# Substitutions in a nanobody designed against Archease

The starting design was a nanobody modelled against Archease from Planctomycetota.

Target sequence: MYEMFEHTADLGIHVRAATLESLLVDAARGLTAVIATDPGRIEPTVEEHFAVAGADPAWLLLDWVAEVHAAFEVRRMLFRDFEVAVSESGLEATARGERYDPARHSLAHEVKAVTQHDLAVQPTADGWEARFIVDI

Starting nanobody: EVQLQESGGGLVQAGGSLRLSCAASGSISEILQMGWYRQAPGKQREVVAVILIGLAPWYVDSVKGRFTISRDNAKNTVYLQMNSLKPEDTAVYYCNVQEADNPYELEWGKGTLVTVSS

The predicted pose of the binder on its target:
Amino acid sequence: MYEMFEHTADLGIHVRAATLESLLVDAARGLTAVIATDPGRIEPTVEEHFAVAGADPAWLLLDWVAEVHAAFEVRRMLFRDFEVAVSESGLEATARGERYDPARHSLAHEVKAVTQHDLAVQPTADGWEARFIVDI
Amino acid sequence: EVQLQESGGGLVQAGGSLRLSCAASGSISEILQMGWYRQAPGKQREVVAVILIGLAPWYVDSVKGRFTISRDNAKNTVYLQMNSLKPEDTAVYYCNVQEADNPYELEWGKGTLVTVSS
Repeated sequence: MYEMFEHTADLGIHVRAATLESLLVDAARGLTAVIATDPGRIEPTVEEHFAVAGADPAWLLLDWVAEVHAAFEVRRMLFRDFEVAVSESGLEATARGERYDPARHSLAHEVKAVTQHDLAVQPTADGWEARFIVDI
Repeated sequence: EVQLQESGGGLVQAGGSLRLSCAASGSISEILQMGWYRQAPGKQREVVAVILIGLAPWYVDSVKGRFTISRDNAKNTVYLQMNSLKPEDTAVYYCNVQEADNPYELEWGKGTLVTVSS
């Protein structure tokens, strides 16, 4: 006999910034803070580059934070410093950090996925705001 | 530093049209974002329209189909064409910009008054 039930173990990340580019930086910082307990202990010694295509700010955010998540899940890279440039083709980013070191980095949550559930990105009176959900 | 000058405000009858302009001057790097915001008396400032390089313009729902934002990159100028104006569009309208070399803040204009009489 099997039973199905709803499971709602999610974590929401709210981001506010003056520009879309700084919003995308802070979204990546927010995801990193879900993964690592002290992002300040990440040394920015290794540089990685990212490109995400698209013209919709919400899908740009989702794909961007998914790239940061995949960098940890696949390559065990943790980033502290981010630069994001938005252009006609989407975004390009530079992230600086280091490979996860269990002697120096404490992990907080296992992030299973970055989801499109309740994904929102929009201008505000003071700049931009976003909301996205991660499965933990 | 960028300085912004709005123009084109004034008094107009309901159903009428206005075109706002905002020219950026001074030491200008490439402008990535331009926008129009408004503040009605006794209310908080709200976003009206935003245009970024490479993205479709964004509009608040209350102005969709009536207002059009556009930019002239050669003149570093943003426009807001306002058609089918309503009394509730009465506000001080502000422009802002984001320069390419300043990803953390916007520069704001001083505003232009739009009054829509019924």

No experiment was performed; all structures and effects on binding were computed. Numbering is sequential along each chain and follows no antibody scheme.

The binder's framework residues Tyr37, Arg45 and Val47 lay along target residues Pro123 to Asp126. In CDR2, Val50 and Trp58 rested on target Pro123, Leu52 on Leu20 and Trp128, Ile53 on Glu88, and Leu55 on Ala55 and Pro57. Gln33 of CDR1 hydrogen-bonded to target Trp128, while CDR3 met target Thr19, Glu21 and Ser22. Each candidate was made from, and compared with, the best design so far, termed the working design.

## Val50Pro and Leu106Asp

Carrying Val50Pro and Leu106Asp, the binder was predicted to attach far less firmly. Val50 had packed against target Pro123 and Leu106 had grazed Ala18 and Thr19, but the candidate could not be placed reliably. Either a strand distorted by proline or the new charge may have been responsible.

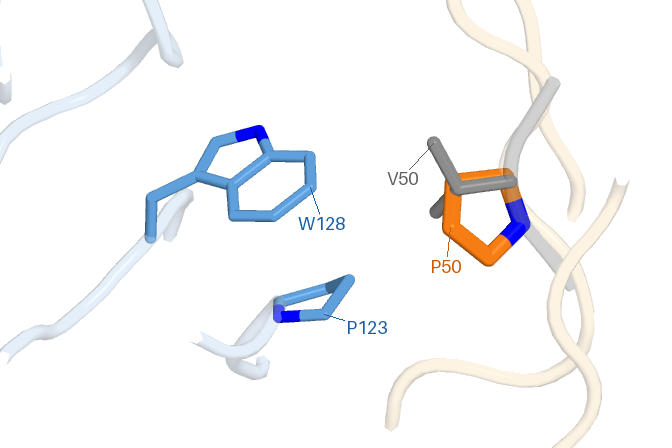
Val50Pro overlaid on the earlier pose, with the old side chain gray, the new one orange, and target Pro123 and Trp128 blue. Throughout, dashed lines are the polar contacts of just the one model drawn; some don't hold up in repeat predictions, and the text doesn't count them.

## Leu55Phe

Here Leu55Phe raised predicted binding, and it entered the working design. The ring kept leucine's contacts with target Ala55 and Pro57 and added Asp56, Leu60 and Val86, apparently filling a largely nonpolar patch better. Binder Tyr104 and Leu106 gained packing against target Glu21 and Thr19, respectively, while binder Leu52 eased away from Trp128.

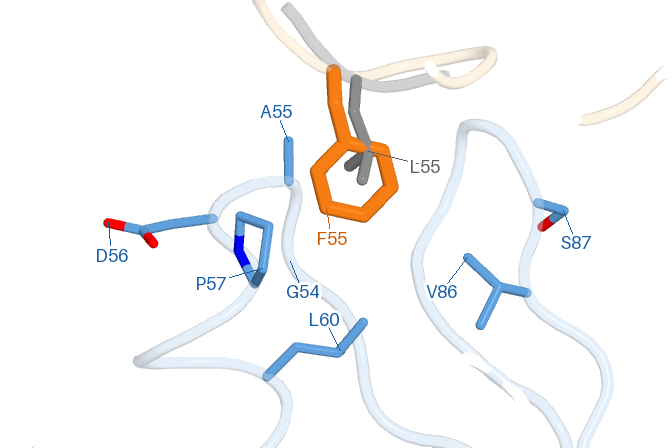
Leu55Phe among target Ala55, Asp56, Pro57, Leu60 and Val86.

## Leu106Phe

The computed effect of Leu106Phe on affinity was strongly detrimental. This CDR3 leucine had rested against target Thr19, and with phenylalanine no dependable binding mode emerged. The site may accommodate an aromatic ring poorly.

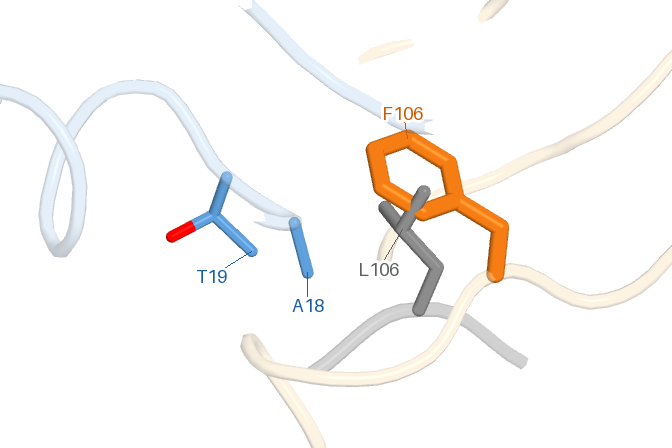
Leu106Phe beside target Ala18 and Thr19.

## Leu52Ser

Leu52Ser was expected, relative to the working design, to be highly detrimental to binding. Although leucine only brushed target Leu20 and Trp128, serine left the binder's placement uncertain. A small polar group probably covered these hydrophobic residues inadequately.

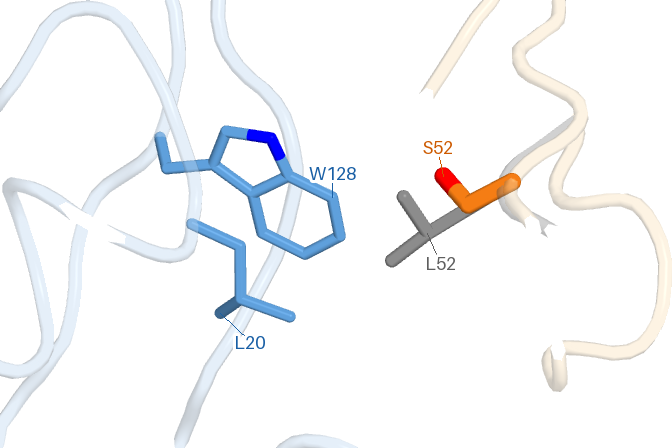
Leu52Ser overlaid on the earlier pose, near target Leu20 and Trp128.

## Phe55Gly

With Phe55Gly in place, modelled binding fell. Glycine retained none of the ring's contacts around target Pro57 and Leu60. New packing of binder Leu52 on target Trp128, and of Ile53 on Ser87, apparently could not compensate for the uncovered patch.

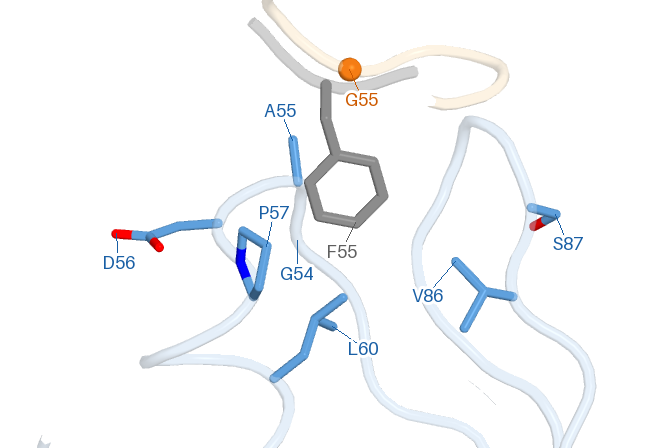
Phe55Gly with target Ala55, Pro57, Leu60 and Val86.

## Phe55Leu and Asp101Ser

For this binder, Phe55Leu with Asp101Ser was predicted to hinder binding. Leucine reached only target Ala55 and Pro57, and binder position 101 made no stable contact before or after. Reversal of the earlier gain at position 55 was the likeliest cause.

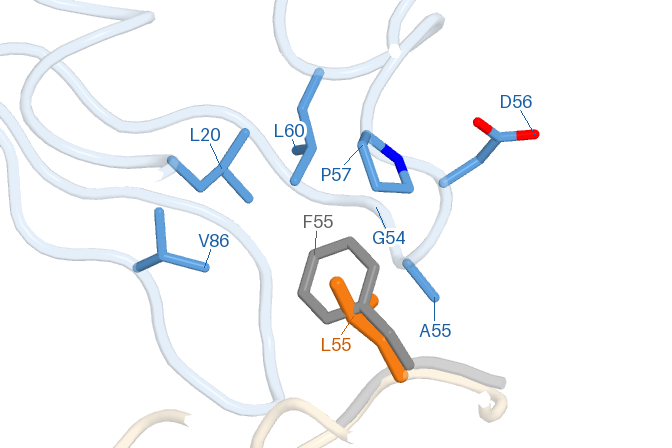
Phe55Leu facing target Ala55, Pro57, Leu60 and Val86.

## Leu106Trp

Carrying Leu106Trp, the binder was expected to attach less firmly. The side chain moved from target Thr19 to Gly127, and hydrogen bonds from binder Tyr37, Gln98 and Pro103 to target Thr124, Glu21 and Thr19, respectively, disappeared. Despite added packing elsewhere on target Trp128, the bulky indole seemed to unseat the interface.

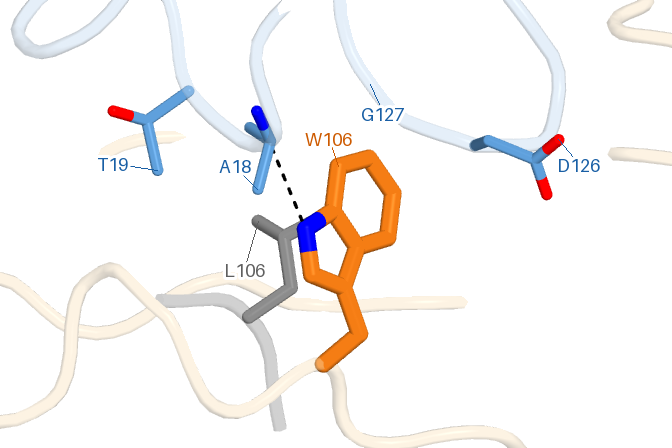
Leu106Trp with target Ala18, Thr19, Asp126 and Gly127.

## Ile31Phe and Leu52Tyr

Here Ile31Phe and Leu52Tyr raised computed binding, and both were carried forward. Where leucine had made only glancing contact, Tyr52 packed against target Leu20 and Val86 and hydrogen-bonded to Glu21, as suits a ring tipped with a hydroxyl. Binder Phe55 exchanged target Val86 for Leu20, and binder Tyr37 lost its bond to Thr124. Position 31 had no lasting contact in either form, so tyrosine was the more plausible contributor, although neither substitution was tested alone.

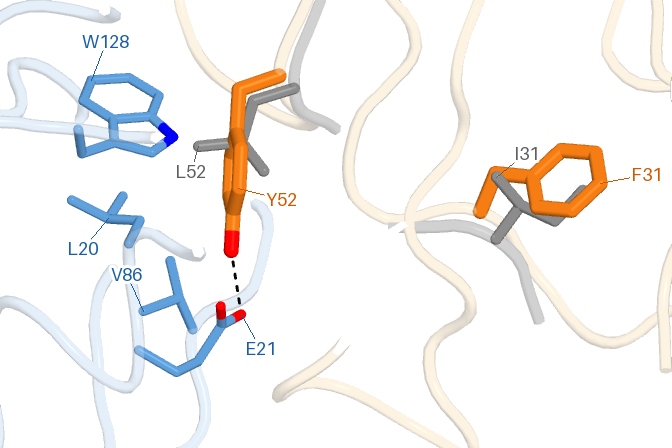
Leu52Tyr and Ile31Phe with target Leu20, Glu21, Val86 and Trp128.

## Tyr52Arg

The predicted effect of Tyr52Arg on affinity was severely detrimental. Tyrosine's contacts with target Leu20, Val86 and Glu21 gave way to an unresolved binding mode. Arginine might in principle pair with the glutamate, but its charge probably suited the nonpolar neighbours poorly.

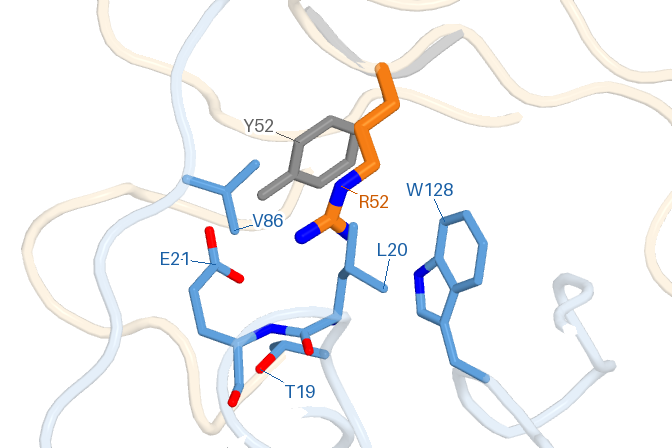
Tyr52Arg overlaid on the earlier pose, near target Leu20, Glu21 and Val86.

## Tyr52Phe and Phe55Leu

Together, Tyr52Phe and Phe55Leu were expected to be highly detrimental to binding. Phe52 still met target Leu20 and Val86 but lacked the hydroxyl to bond with Glu21, while Leu55 gave up target Leu20 and Leu60. Both losses may have mattered, even though binder Tyr37 regained its bond to Thr124.

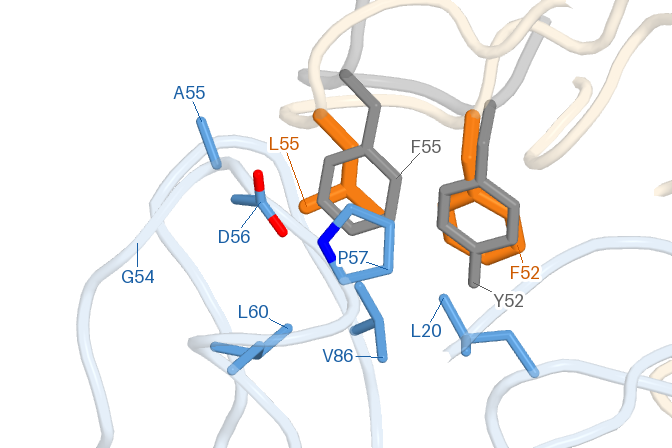
Phe55Leu and Tyr52Phe with target Leu20, Pro57, Leu60 and Val86.

## Tyr52Asp

With Tyr52Asp in place, predicted binding fell sharply, and no credible complex was obtained. Aspartate removed the ring from target Leu20 and Val86 and presumably repelled Glu21, tyrosine's hydrogen-bond partner.

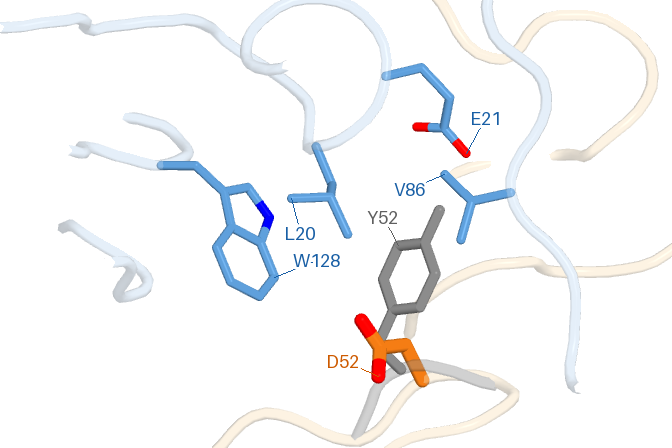
Tyr52Asp overlaid on the earlier pose, near target Leu20, Glu21 and Val86.

## Leu32Lys

For this binder, Leu32Lys helped modelled binding and joined the working design. The CDR1 leucine had scarcely reached target Glu21 and Val86. Lysine lay against Glu21, formed a salt bridge with it and hydrogen-bonded to the Val86 backbone, suggesting that a long, positively charged donor suited this spot. Binder Tyr37 recovered its bond to target Thr124, whereas binder Tyr52 lost its bond to Glu21, and Ile53 its packing on Glu88.

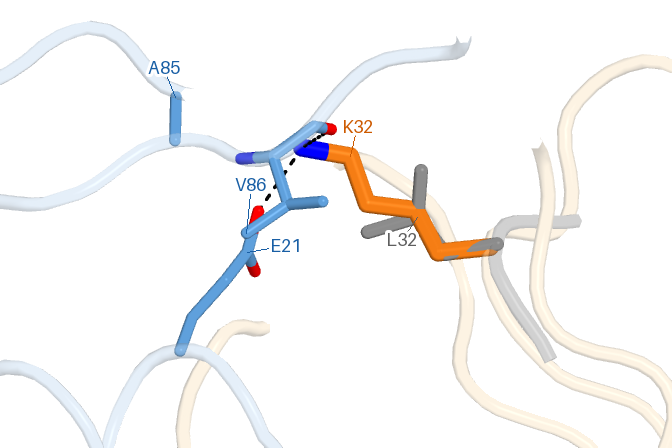
Leu32Lys beside target Glu21, Ala85 and Val86.

## Glu30Thr

Carrying Glu30Thr, the binder was predicted to attach about as firmly as before, and the substitution was not kept. Neither side chain engaged the target consistently, which probably explained the indifference.

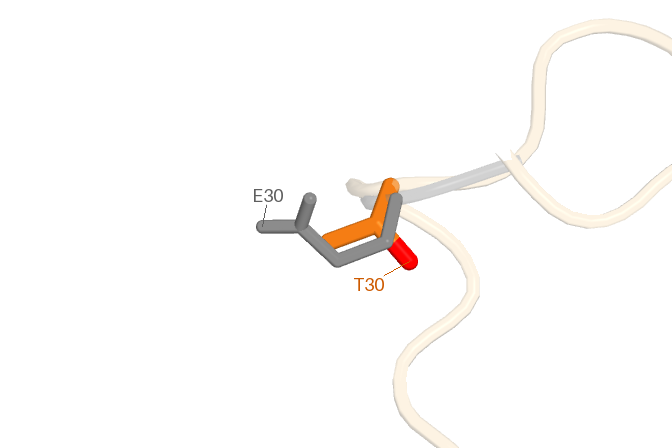
Glu30Thr, with no target residue near enough to draw.

## Trp58Leu

Here Trp58Leu lowered computed binding. Leucine preserved the packing on target Pro123 and even added Trp128, so the contacts did not explain the decline.

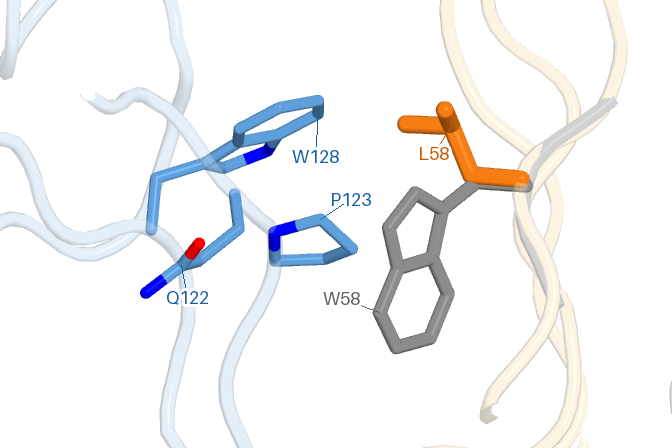
Trp58Leu beside target Gln122, Pro123 and Trp128.

## Phe55Gln and Pro103Glu

The modelled effect of Phe55Gln with Pro103Glu on affinity was strongly detrimental. Gln55 hydrogen-bonded to the backbone of target Ala55 but abandoned Leu20, Asp56 and Leu60. Glu103 kept the backbone bond to target Thr19 while losing Ser22 and Glu21. Binder Tyr52 regained its bond to Glu21, but reduced nonpolar burial, a looser CDR3 or both may have outweighed this.

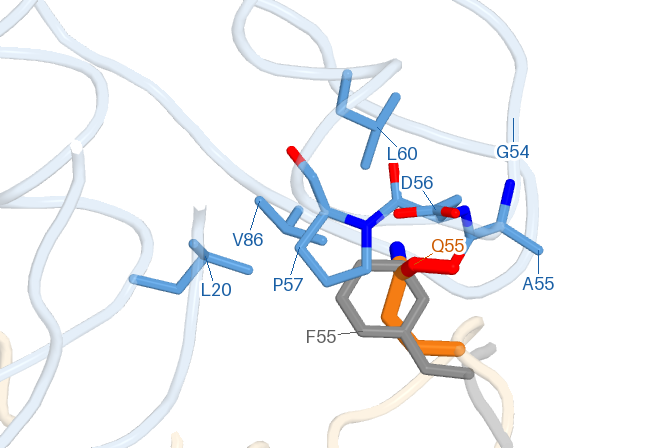
Phe55Gln among target Leu20, Ala55, Pro57 and Leu60.

## Tyr52Asn

Tyr52Asn was predicted to be very detrimental to binding, relative to the working design. Tyrosine by then packed against target Leu20, Val86 and Trp128, whereas asparagine merely skimmed Leu20 and Trp128. Binder Gln33, Ile53 and Phe55 gained contacts, but these apparently could not replace the ring.

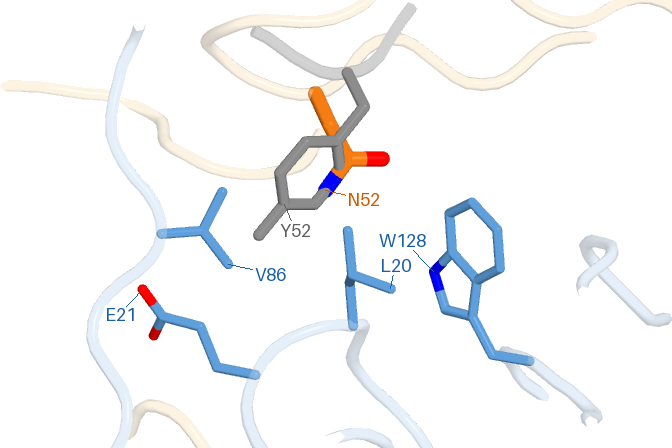
Tyr52Asn with target Leu20, Glu21, Val86 and Trp128.

## Phe55Ile

With Phe55Ile in place, expected binding fell steeply. Of the ring's contacts with target Leu20, Ala55, Asp56, Pro57 and Leu60, only Pro57 survived, although binder Ile53 returned to Glu88. Hydrophobicity alone thus seemed insufficient without phenylalanine's reach and shape.

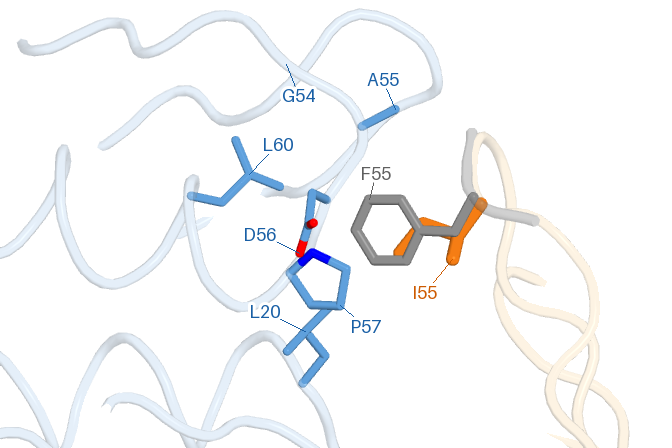
Phe55Ile facing target Leu20, Ala55, Pro57 and Leu60.

## The final design and the target's preferences

The best design combined Ile31Phe, Leu32Lys, Leu52Tyr and Leu55Phe. It was predicted to bind far better than the starting design, and its interface was modelled with confidence.

Final sequence: EVQLQESGGGLVQAGGSLRLSCAASGSISEFKQMGWYRQAPGKQREVVAVIYIGFAPWYVDSVKGRFTISRDNAKNTVYLQMNSLKPEDTAVYYCNVQEADNPYELEWGKGTLVTVSS

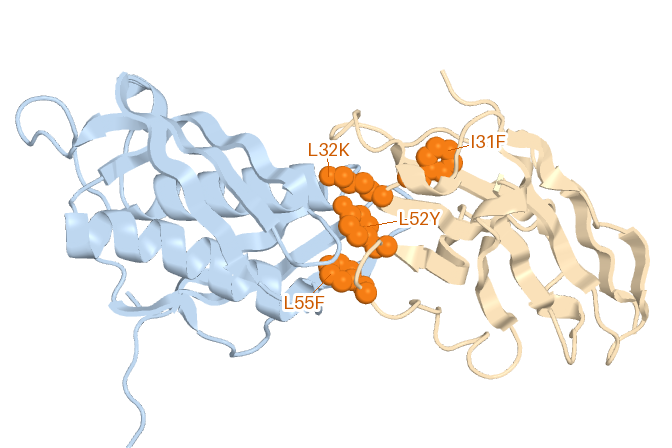
The final complex, with the target pale blue, the binder pale orange and the substituted side chains as orange spheres.

The predictions favored aromatic CDR2 side chains over the target's hydrophobic surface: tyrosine at binder position 52 against Leu20, Val86 and Trp128, and phenylalanine at 55 against Leu20, Ala55 to Pro57, and Leu60. Beside these, they favored lysine at 32 to engage target Glu21 and the Val86 backbone. The remaining interface was largely inherited, with binder Tyr37, Arg45, Val47, Val50 and Trp58 along target Pro123 to Asp126, Gln33 on Trp128, and Gln98 and Pro103 around Thr19 to Ser22.

They disfavored small polar or charged residues at binder position 52, smaller side chains at 55, leucine at 58 and aromatic bulk at 106. Proline at 50, aspartate at 106 and glutamate at 103 also warranted caution, although each appeared only alongside another substitution.